Client: The target is a universal stress protein from Roseibacillus, possibly just one domain of it: MKRILAAIDFSDVSSEVLAQTAALAQATGAQVTLVHGIEQLAAFYDIYGYTIPDVTSFETHARQRAQKALEERAQELQLSPDRYQTRVLTGPLVDSLIDCAREIDADLIVLGSHGHGIVARMLLGSTAQRIVNEAVLPSLIVPA

The starting minibinder is: MRSALTEEFRTIFEETMGTLTRRFNKAVEDGSDDSEIRKLERQAIRLMRIFKKFYAEVEREER

Predicted starting complex, target first:
Amino acid sequence: MKRILAAIDFSDVSSEVLAQTAALAQATGAQVTLVHGIEQLAAFYDIYGYTIPDVTSFETHARQRAQKALEERAQELQLSPDRYQTRVLTGPLVDSLIDCAREIDADLIVLGSHGHGIVARMLLGSTAQRIVNEAVLPSLIVPA
Amino acid sequence: MRSALTEEFRTIFEETMGTLTRRFNKAVEDGSDDSEIRKLERQAIRLMRIFKKFYAEVEREER
């Protein structure tokens, strides 16, 4: 195992995703790419012909804040800086995760079973379900 | 009928999203509390998701 792609959404499960990723990276010597996806408002609304004032500035600020938060949470990996990278993804989340996994030649995707506002005790979240069905590589689903 | 409802929804959505994006941008630029900025961000994302669901439903019904 050489490359782990770990995805967090800053929900309650994110600490457990980070802990499991850290344990795997320590045990295997794998590199970690830690990612977080944000909504891409401008591209979506262009398709439907809507105009949203200041949406480009909104996306720039949201991306910058997400990147800072991601870098702060990456400290929980307890890895030296040369063992991990952080990346904010934009666009459709599942497609972006799969594209990122291919780009970095990931051996494993790690993600939580659910995100914000999901009834986790009964069902996988929609992102986890789609990754299991679509990614065509090993996935580790971390429960709450 | 669809056109009339879609245009009314479009107008309300654009005005509300415009207000939320401007407030978010100003809060970030002014260095407001992180909790206020996150609240505005969540509101804008939630509204966008409602909009996506609405138009996905409209497109499905047109087929």
């Amino acid at each position: 195992m050489k490359r782990i792609l770990a995805a967090i959404d800053f929900s309650d499960v994110s600490s457990e995703v980070l802990a499991q990723t850290a344990a795997l990276a320590q045990a295997t010597g794998a590199q970690v790419t830690l990612v977080h996806g944000i909504e891409q408002l401008a591209a979506f609304y262009d398709i439907y012909g809507y105009t949203i004032p200041d949406v480009t500035s909104f996306e720039t600020h949201a991306r910058q804040r997400a990147q800072k938060a991601l870098e702060e949470r990456a400290q929980e990996l307890q890895l030296s800086p040369d063992r991990y990278q952080t990346r904010v993804l934009t666009g459709p989340l599942v497609d972006s995760l799969i594209d990122c996994a291919r780009e970095i030649d990931a051996d494993l995707i790690v993600l939580g079973s659910h995100g914000h506002g999901i009834v986790a005790r009964m069902l996988l979240g929609s992102t986890a379900q789609r990754i299991v069905n679509e990614a065509v590589l090993p996935s580790l689903i971390v429960p709450a | 009928m669809r056109s009339a409802l879609t245009e009314e929804f479009r107008t309300i959505f654009e005005e509300t999203m415009g207000t939320l994006t401007r407030r978010f941008n100003k809060a970030v630029e002014d260095g407001s509390d992180d909790s206020e900025i996150r609240k505005l961000e969540r509101q804008a994302i939630r509204l966008m998701r409602i909009f996506k669901k609405f138009y996905a439903e409209v497109e499905r019904e047109e087929r």

Where do they meet?

Consultant: Two binder helices cover the target from Glu39 to Arg65. That stretch offers aromatic residues in helices (Phe44, Tyr45, Tyr48, Phe58, His61), a loop carrying Tyr50 and Ile52, and charges including Glu39 and Arg65. Every structure here, like every gain, loss or neutral effect, is a computational estimate rather than a measurement.

Client: D34E/M48F would impair recognition of the target. True?

Consultant: Not true; predicted recognition improves greatly. Both edits lie in the binder's second helix. Glu34 keeps the salt bridge Asp34 makes with target Arg65. Phe48 retains methionine's contacts with target Glu39, Leu41 and Tyr45 and adds Phe44. A ring plausibly fills this aromatic patch better, though the edits share the credit. Both carry forward.

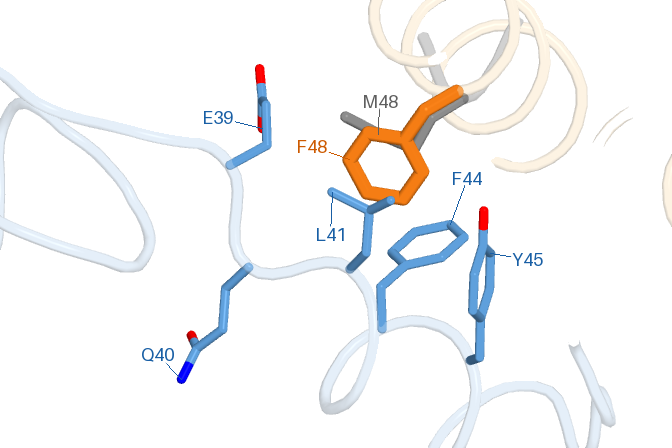
M48F beside target Glu39, Gln40, Leu41, Phe44 and Tyr45, with the old side chain gray, the new orange and target residues blue. In every panel, a dashed line is a polar contact in that particular model; the text goes by what most predictions agree on, which may be fewer bonds.

Client: Might the M17S mutant be expected to bind more poorly?

Consultant: Yes, poorer binding is expected. Met17, in the first helix, rests against target Tyr45 and Ile52, whereas serine only grazes Ile52. Binder Glu59 also loses its hold on target Tyr48. A short polar side chain probably leaves hydrophobic surface uncovered, so Met17 stays.

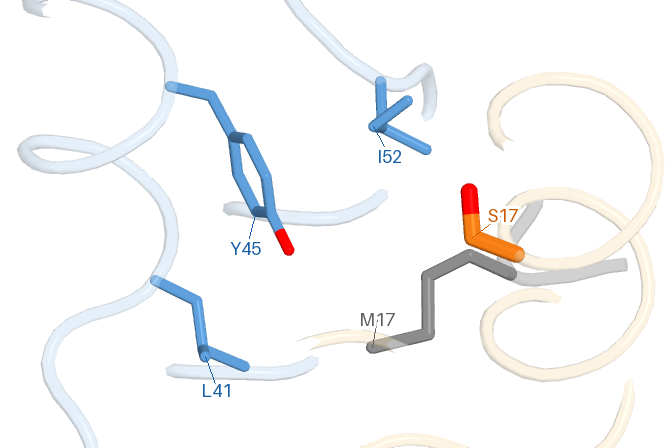
M17S with target Leu41, Tyr45 and Ile52.

Client: What is the expected binding outcome of T21I/Y55E?

Consultant: Probably improved binding. In the first helix, Ile21 gives up threonine's hydrogen bond to the backbone of target Pro53 but contacts Asp54 and Val55 as well as Phe58. In the second, Glu55 preserves tyrosine's contacts with target Tyr48 and Tyr50, hydrogen bond included, and adds Phe44. Binder Glu14 gains a bond to the target backbone while Arg10 loses one. Broader packing may explain the gain, and both edits join the best design so far.

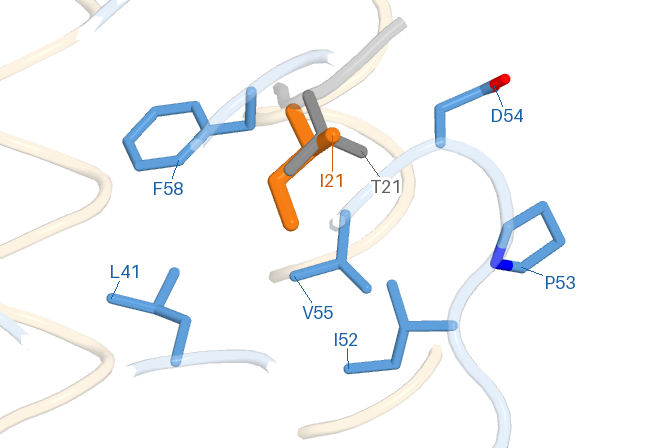
T21I with target Leu41, Ile52, Pro53, Asp54, Val55 and Phe58.

Client: What's the binding outcome of N25R/F48L?

Consultant: A large predicted reduction, with no reliable placement of the binder. Asn25, in the first helix, normally hydrogen-bonds to the backbone of target Asp54 and Phe58, where arginine may be too long. Leucine removes the ring at binder position 48. Either could be responsible, and neither is kept.

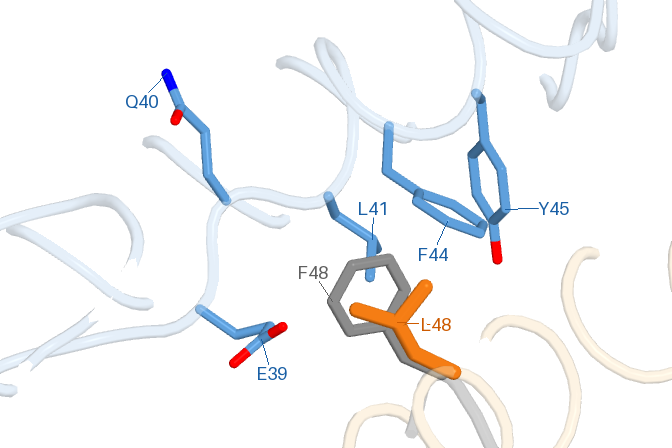
F48L with target Glu39, Gln40, Leu41, Phe44 and Tyr45.

Client: G18A would weaken recognition. True?

Consultant: Not true; predicted recognition stays steady. Gly18, in the first helix, only brushes target Ile52, and alanine brushes Ile52 and Pro53. Alanine generally suits helices, but its methyl seems to bury too little to matter. Glycine remains.

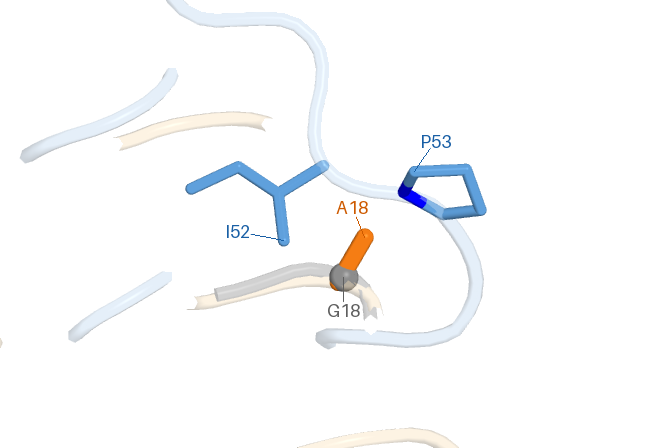
G18A with target Ile52 and Pro53.

Client: Might I37G/I45V be expected to bind more poorly?

Consultant: Yes, much poorer binding is expected. In the second helix, Ile37 lies against target Arg65 and Ile45 against target Glu39 and Phe58. Their replacements hardly reach Arg65 and Glu39, and position 45 loses Phe58. Glycine may also loosen the helix. A new salt bridge from binder Glu34 to target Lys68 apparently cannot compensate, so both isoleucines stay.

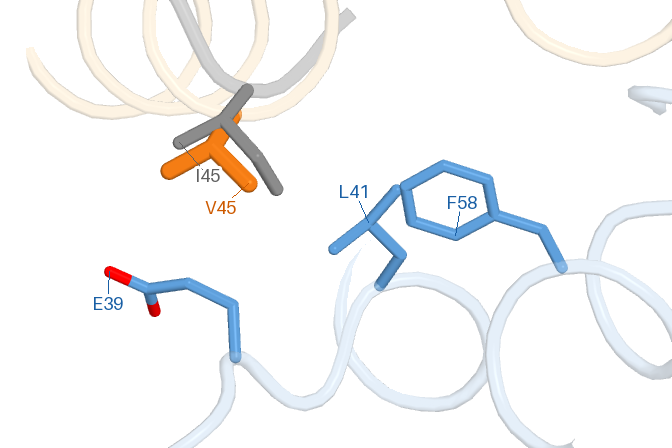
I45V with target Glu39, Leu41 and Phe58.

Client: What is the expected binding outcome of F24L/F48M?

Consultant: Probably greatly diminished binding, and the modelled complex is too uncertain to show new contacts. Phe24, in the first helix, normally spans target Phe58, His61 and Arg65, while Phe48 covers the patch around target Phe44. Methionine at 48 works in the starting model, which casts suspicion on Leu24 or on losing both rings together. Both phenylalanines stay.

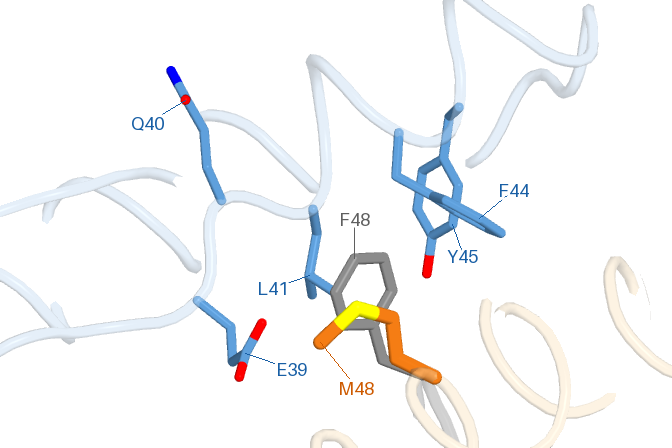
F48M with target Glu39, Gln40, Leu41, Phe44 and Tyr45.

Client: What's the binding outcome of R10F/R49Y?

Consultant: A predicted reduction. In the first helix, Phe10 leans on target Tyr50 just as arginine does. In the second, Tyr49 replaces a salt bridge to target Glu39 with a hydrogen bond and packing, and binder Ile45 loses touch with Glu39. Losing the charge pair may outweigh the contacts gained elsewhere, though Phe10 could contribute. The arginines remain.

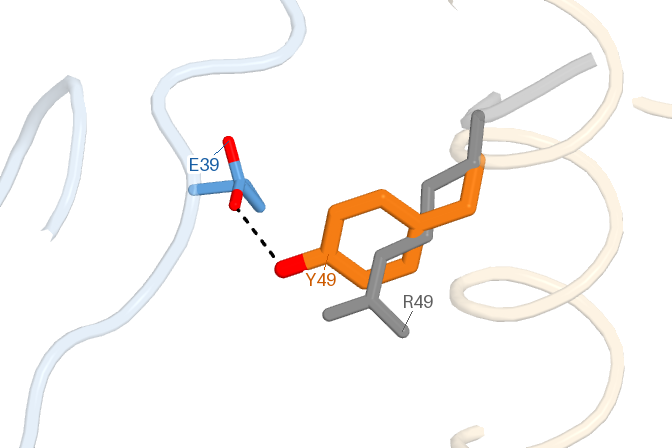
R49Y with target Glu39.

Client: N25V/F51V would impair recognition. True?

Consultant: Not true; recognition is predicted to hold steady. Val25 cannot make asparagine's side-chain hydrogen bonds, but it nestles against target Ser57, Phe58 and His61. In the second helix, Val51 keeps phenylalanine's contact with target Tyr50 and trades Tyr45 for Phe44. Both edits may be harmless, or their effects may cancel. Neither carries forward.

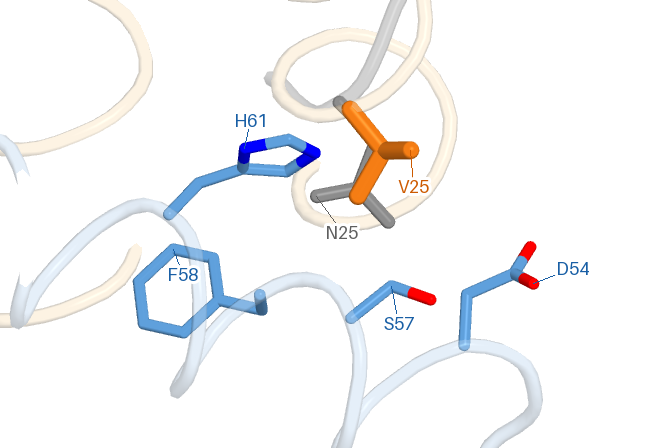
N25V with target Asp54, Ser57, Phe58 and His61.

Client: Might N25Q/E34P be expected to bind more poorly?

Consultant: Yes, far poorer binding is expected. Gln25 loses the backbone hydrogen bonds and only skims target Asp54 and Ser57. Pro34 abandons the salt bridge to target Arg65, which also slips away from binder Phe24 and Ile37. Valine lacks those hydrogen bonds too, so lost packing at 25 or disruption around Arg65 seems the likelier cause. Both edits are dropped.

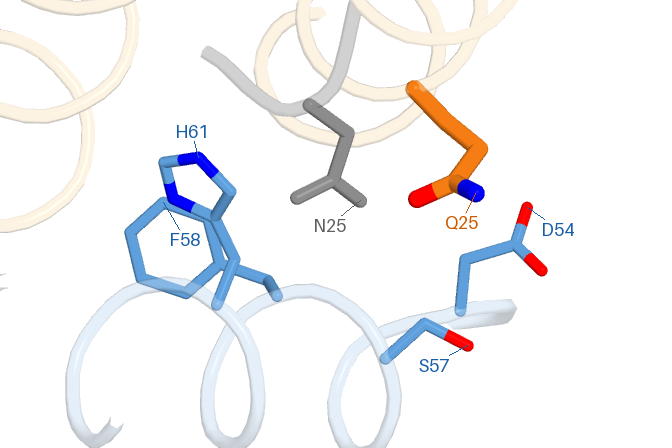
N25Q with target Asp54, Ser57, Phe58 and His61.

Client: What is the expected binding outcome of L5E?

Consultant: Probably unchanged binding. Position 5 lies early in the first helix, and neither leucine nor glutamate makes lasting contact with the target, which presumably explains why the added charge matters little. Leu5 stays.

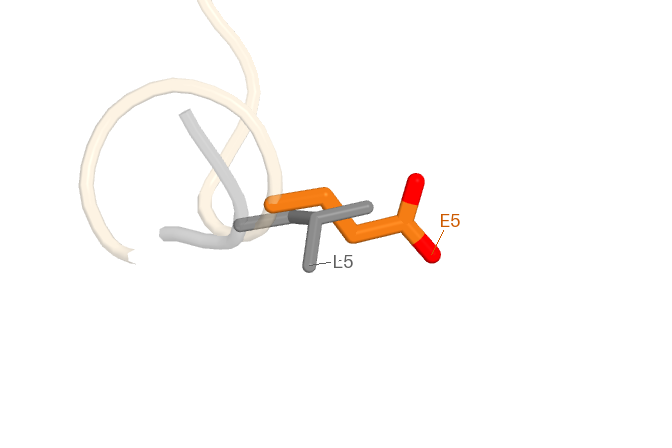
L5E, with no target residue near enough to draw.

Client: What's the binding outcome of M17Y/E55W?

Consultant: A predicted reduction. Tyr17 keeps methionine's contacts with target Tyr45 and Ile52 and adds Leu41. Trp55 touches only target Tyr48, giving up Phe44 and the hydrogen bond to Tyr50. Binder Glu14 and Glu59 also lose hydrogen bonds to the target. Tyrosine and glutamate at 55 both bond to Tyr50, so tryptophan is a plausible culprit, but Tyr17 could be crowding its neighbors. Neither is kept.

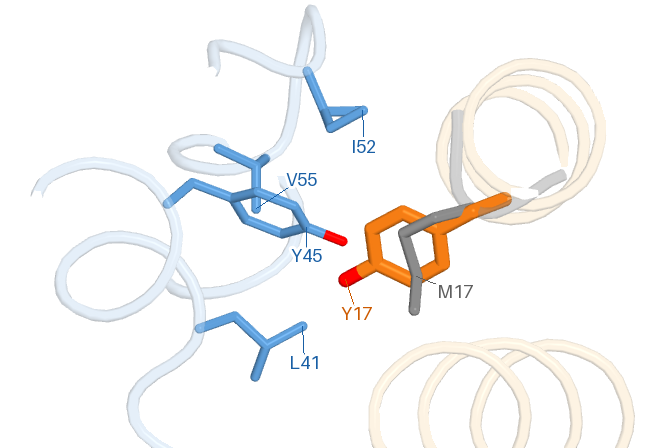
M17Y with target Leu41, Tyr45, Ile52 and Val55.

Client: F24M/I37L would impair recognition. True?

Consultant: True, predicted recognition is severely impaired. Met24 still reaches target Phe58 and Arg65 but loses His61, as does the hydrogen bond from binder Glu29. Leu37 meets target Arg65 much as isoleucine does. Both mutants lacking Phe24 fare very poorly, suggesting that its flat ring matters, though each carries a second edit. The best design so far stands.

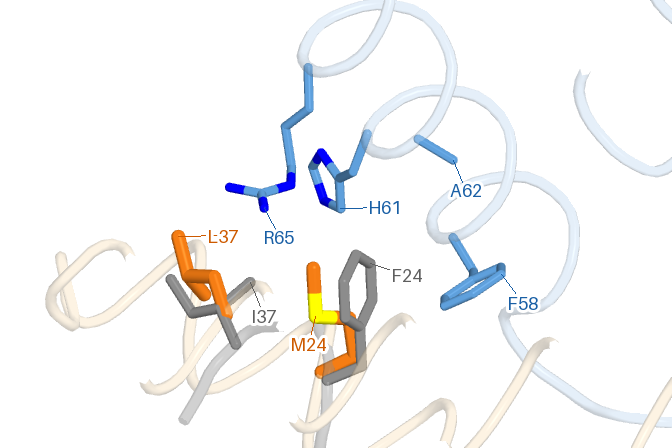
F24M and I37L with target Phe58, His61, Ala62 and Arg65.

Client: Might F51T be expected to bind more poorly?

Consultant: No; it should bind better, according to the prediction. Thr51 keeps target Tyr50 and exchanges Tyr45 for Phe44. A smaller side chain may sit more comfortably among these rings. Valine makes the same contacts in a neutral mutant, so either N25V masks a benefit there or threonine's hydroxyl helps; the contacts cannot settle it. F51T carries forward.

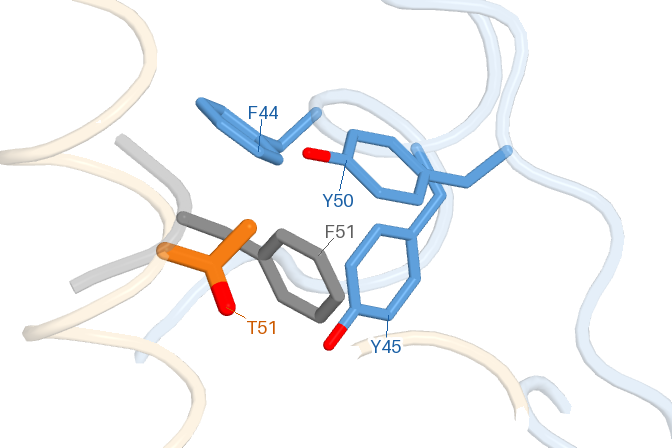
F51T with target Phe44, Tyr45 and Tyr50.

Client: What is the expected binding outcome of I45L?

Consultant: Probably unchanged binding. Leu45 keeps target Phe58 but loses Glu39, and binder Arg49 loses its salt bridge to Glu39 too. That suggests contact with Phe58 matters more here, and that the lost bridge alone may not explain R10F/R49Y. Ile45 stays.

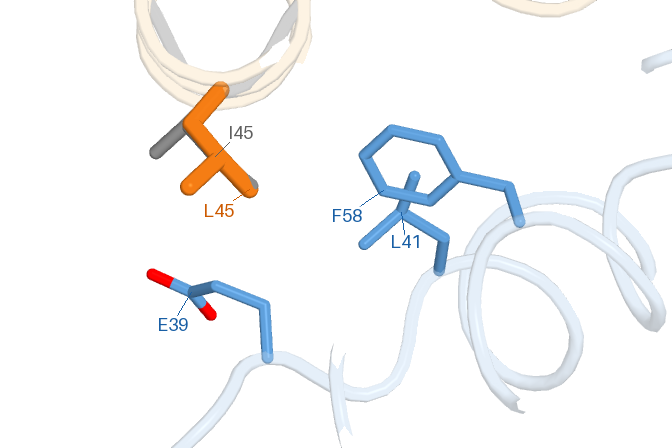
I45L with target Glu39, Leu41 and Phe58.

Client: What's the binding outcome of I37V/E57Q?

Consultant: No meaningful shift is predicted. Val37 still lies against target Arg65, unlike the earlier glycine, so a small branched side chain seems sufficient. Binder position 57, in the second helix, makes no persistent target contact as glutamate or glutamine. Neither edit is adopted.

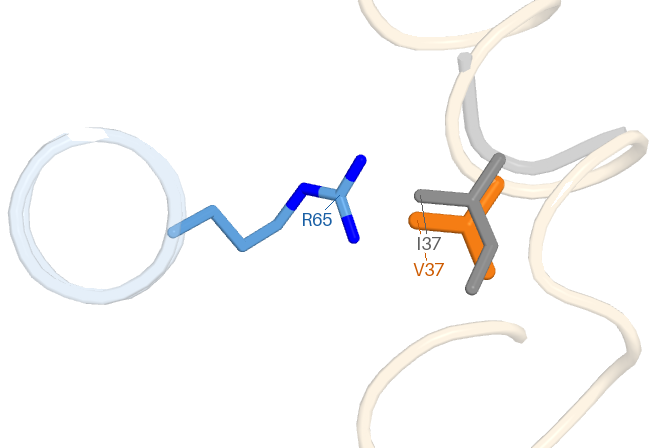
I37V with target Arg65.

Client: Which design is best overall?

Consultant: The one carrying T21I/D34E/M48F/F51T/Y55E, which has a confidently modelled interface and is predicted to bind far better than the start: MRSALTEEFRTIFEETMGTLIRRFNKAVEDGSDESEIRKLERQAIRLFRITKKFEAEVEREER

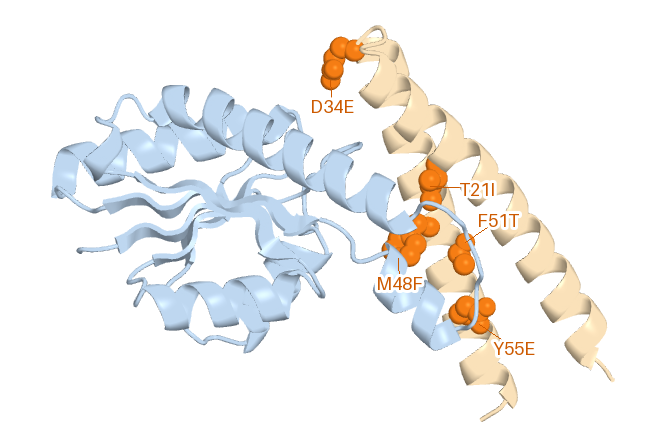
The whole final complex, with the target pale blue, the binder pale orange and side chains that differ from the start as orange spheres.

Client: What does this target want from a binder?

Consultant: The predictions favor a hydrophobic core with polar partners around it. On the binder, they favor phenylalanine at 24 against target Phe58, His61 and Arg65, and at 48 against target Leu41, Phe44 and Tyr45. Methionine suits 17, isoleucine suits 21, isoleucine or leucine suits 45, and isoleucine or valine suits 37. Position 51 does better with small threonine than with phenylalanine.

Around that core, the favored design pairs binder Glu34 and Glu41 with target Arg65, Arg49 and Lys52 with target Glu39, and Glu55 with target Tyr50. Position 25 seems to want something compact, such as asparagine or perhaps valine.

The predictions argue against serine at 17. Less certainly, because these edits come in pairs, they discourage losing either key phenylalanine, long side chains at 25, proline at 34, shrinking 37 to glycine alongside 45 to valine, and tryptophan at 55.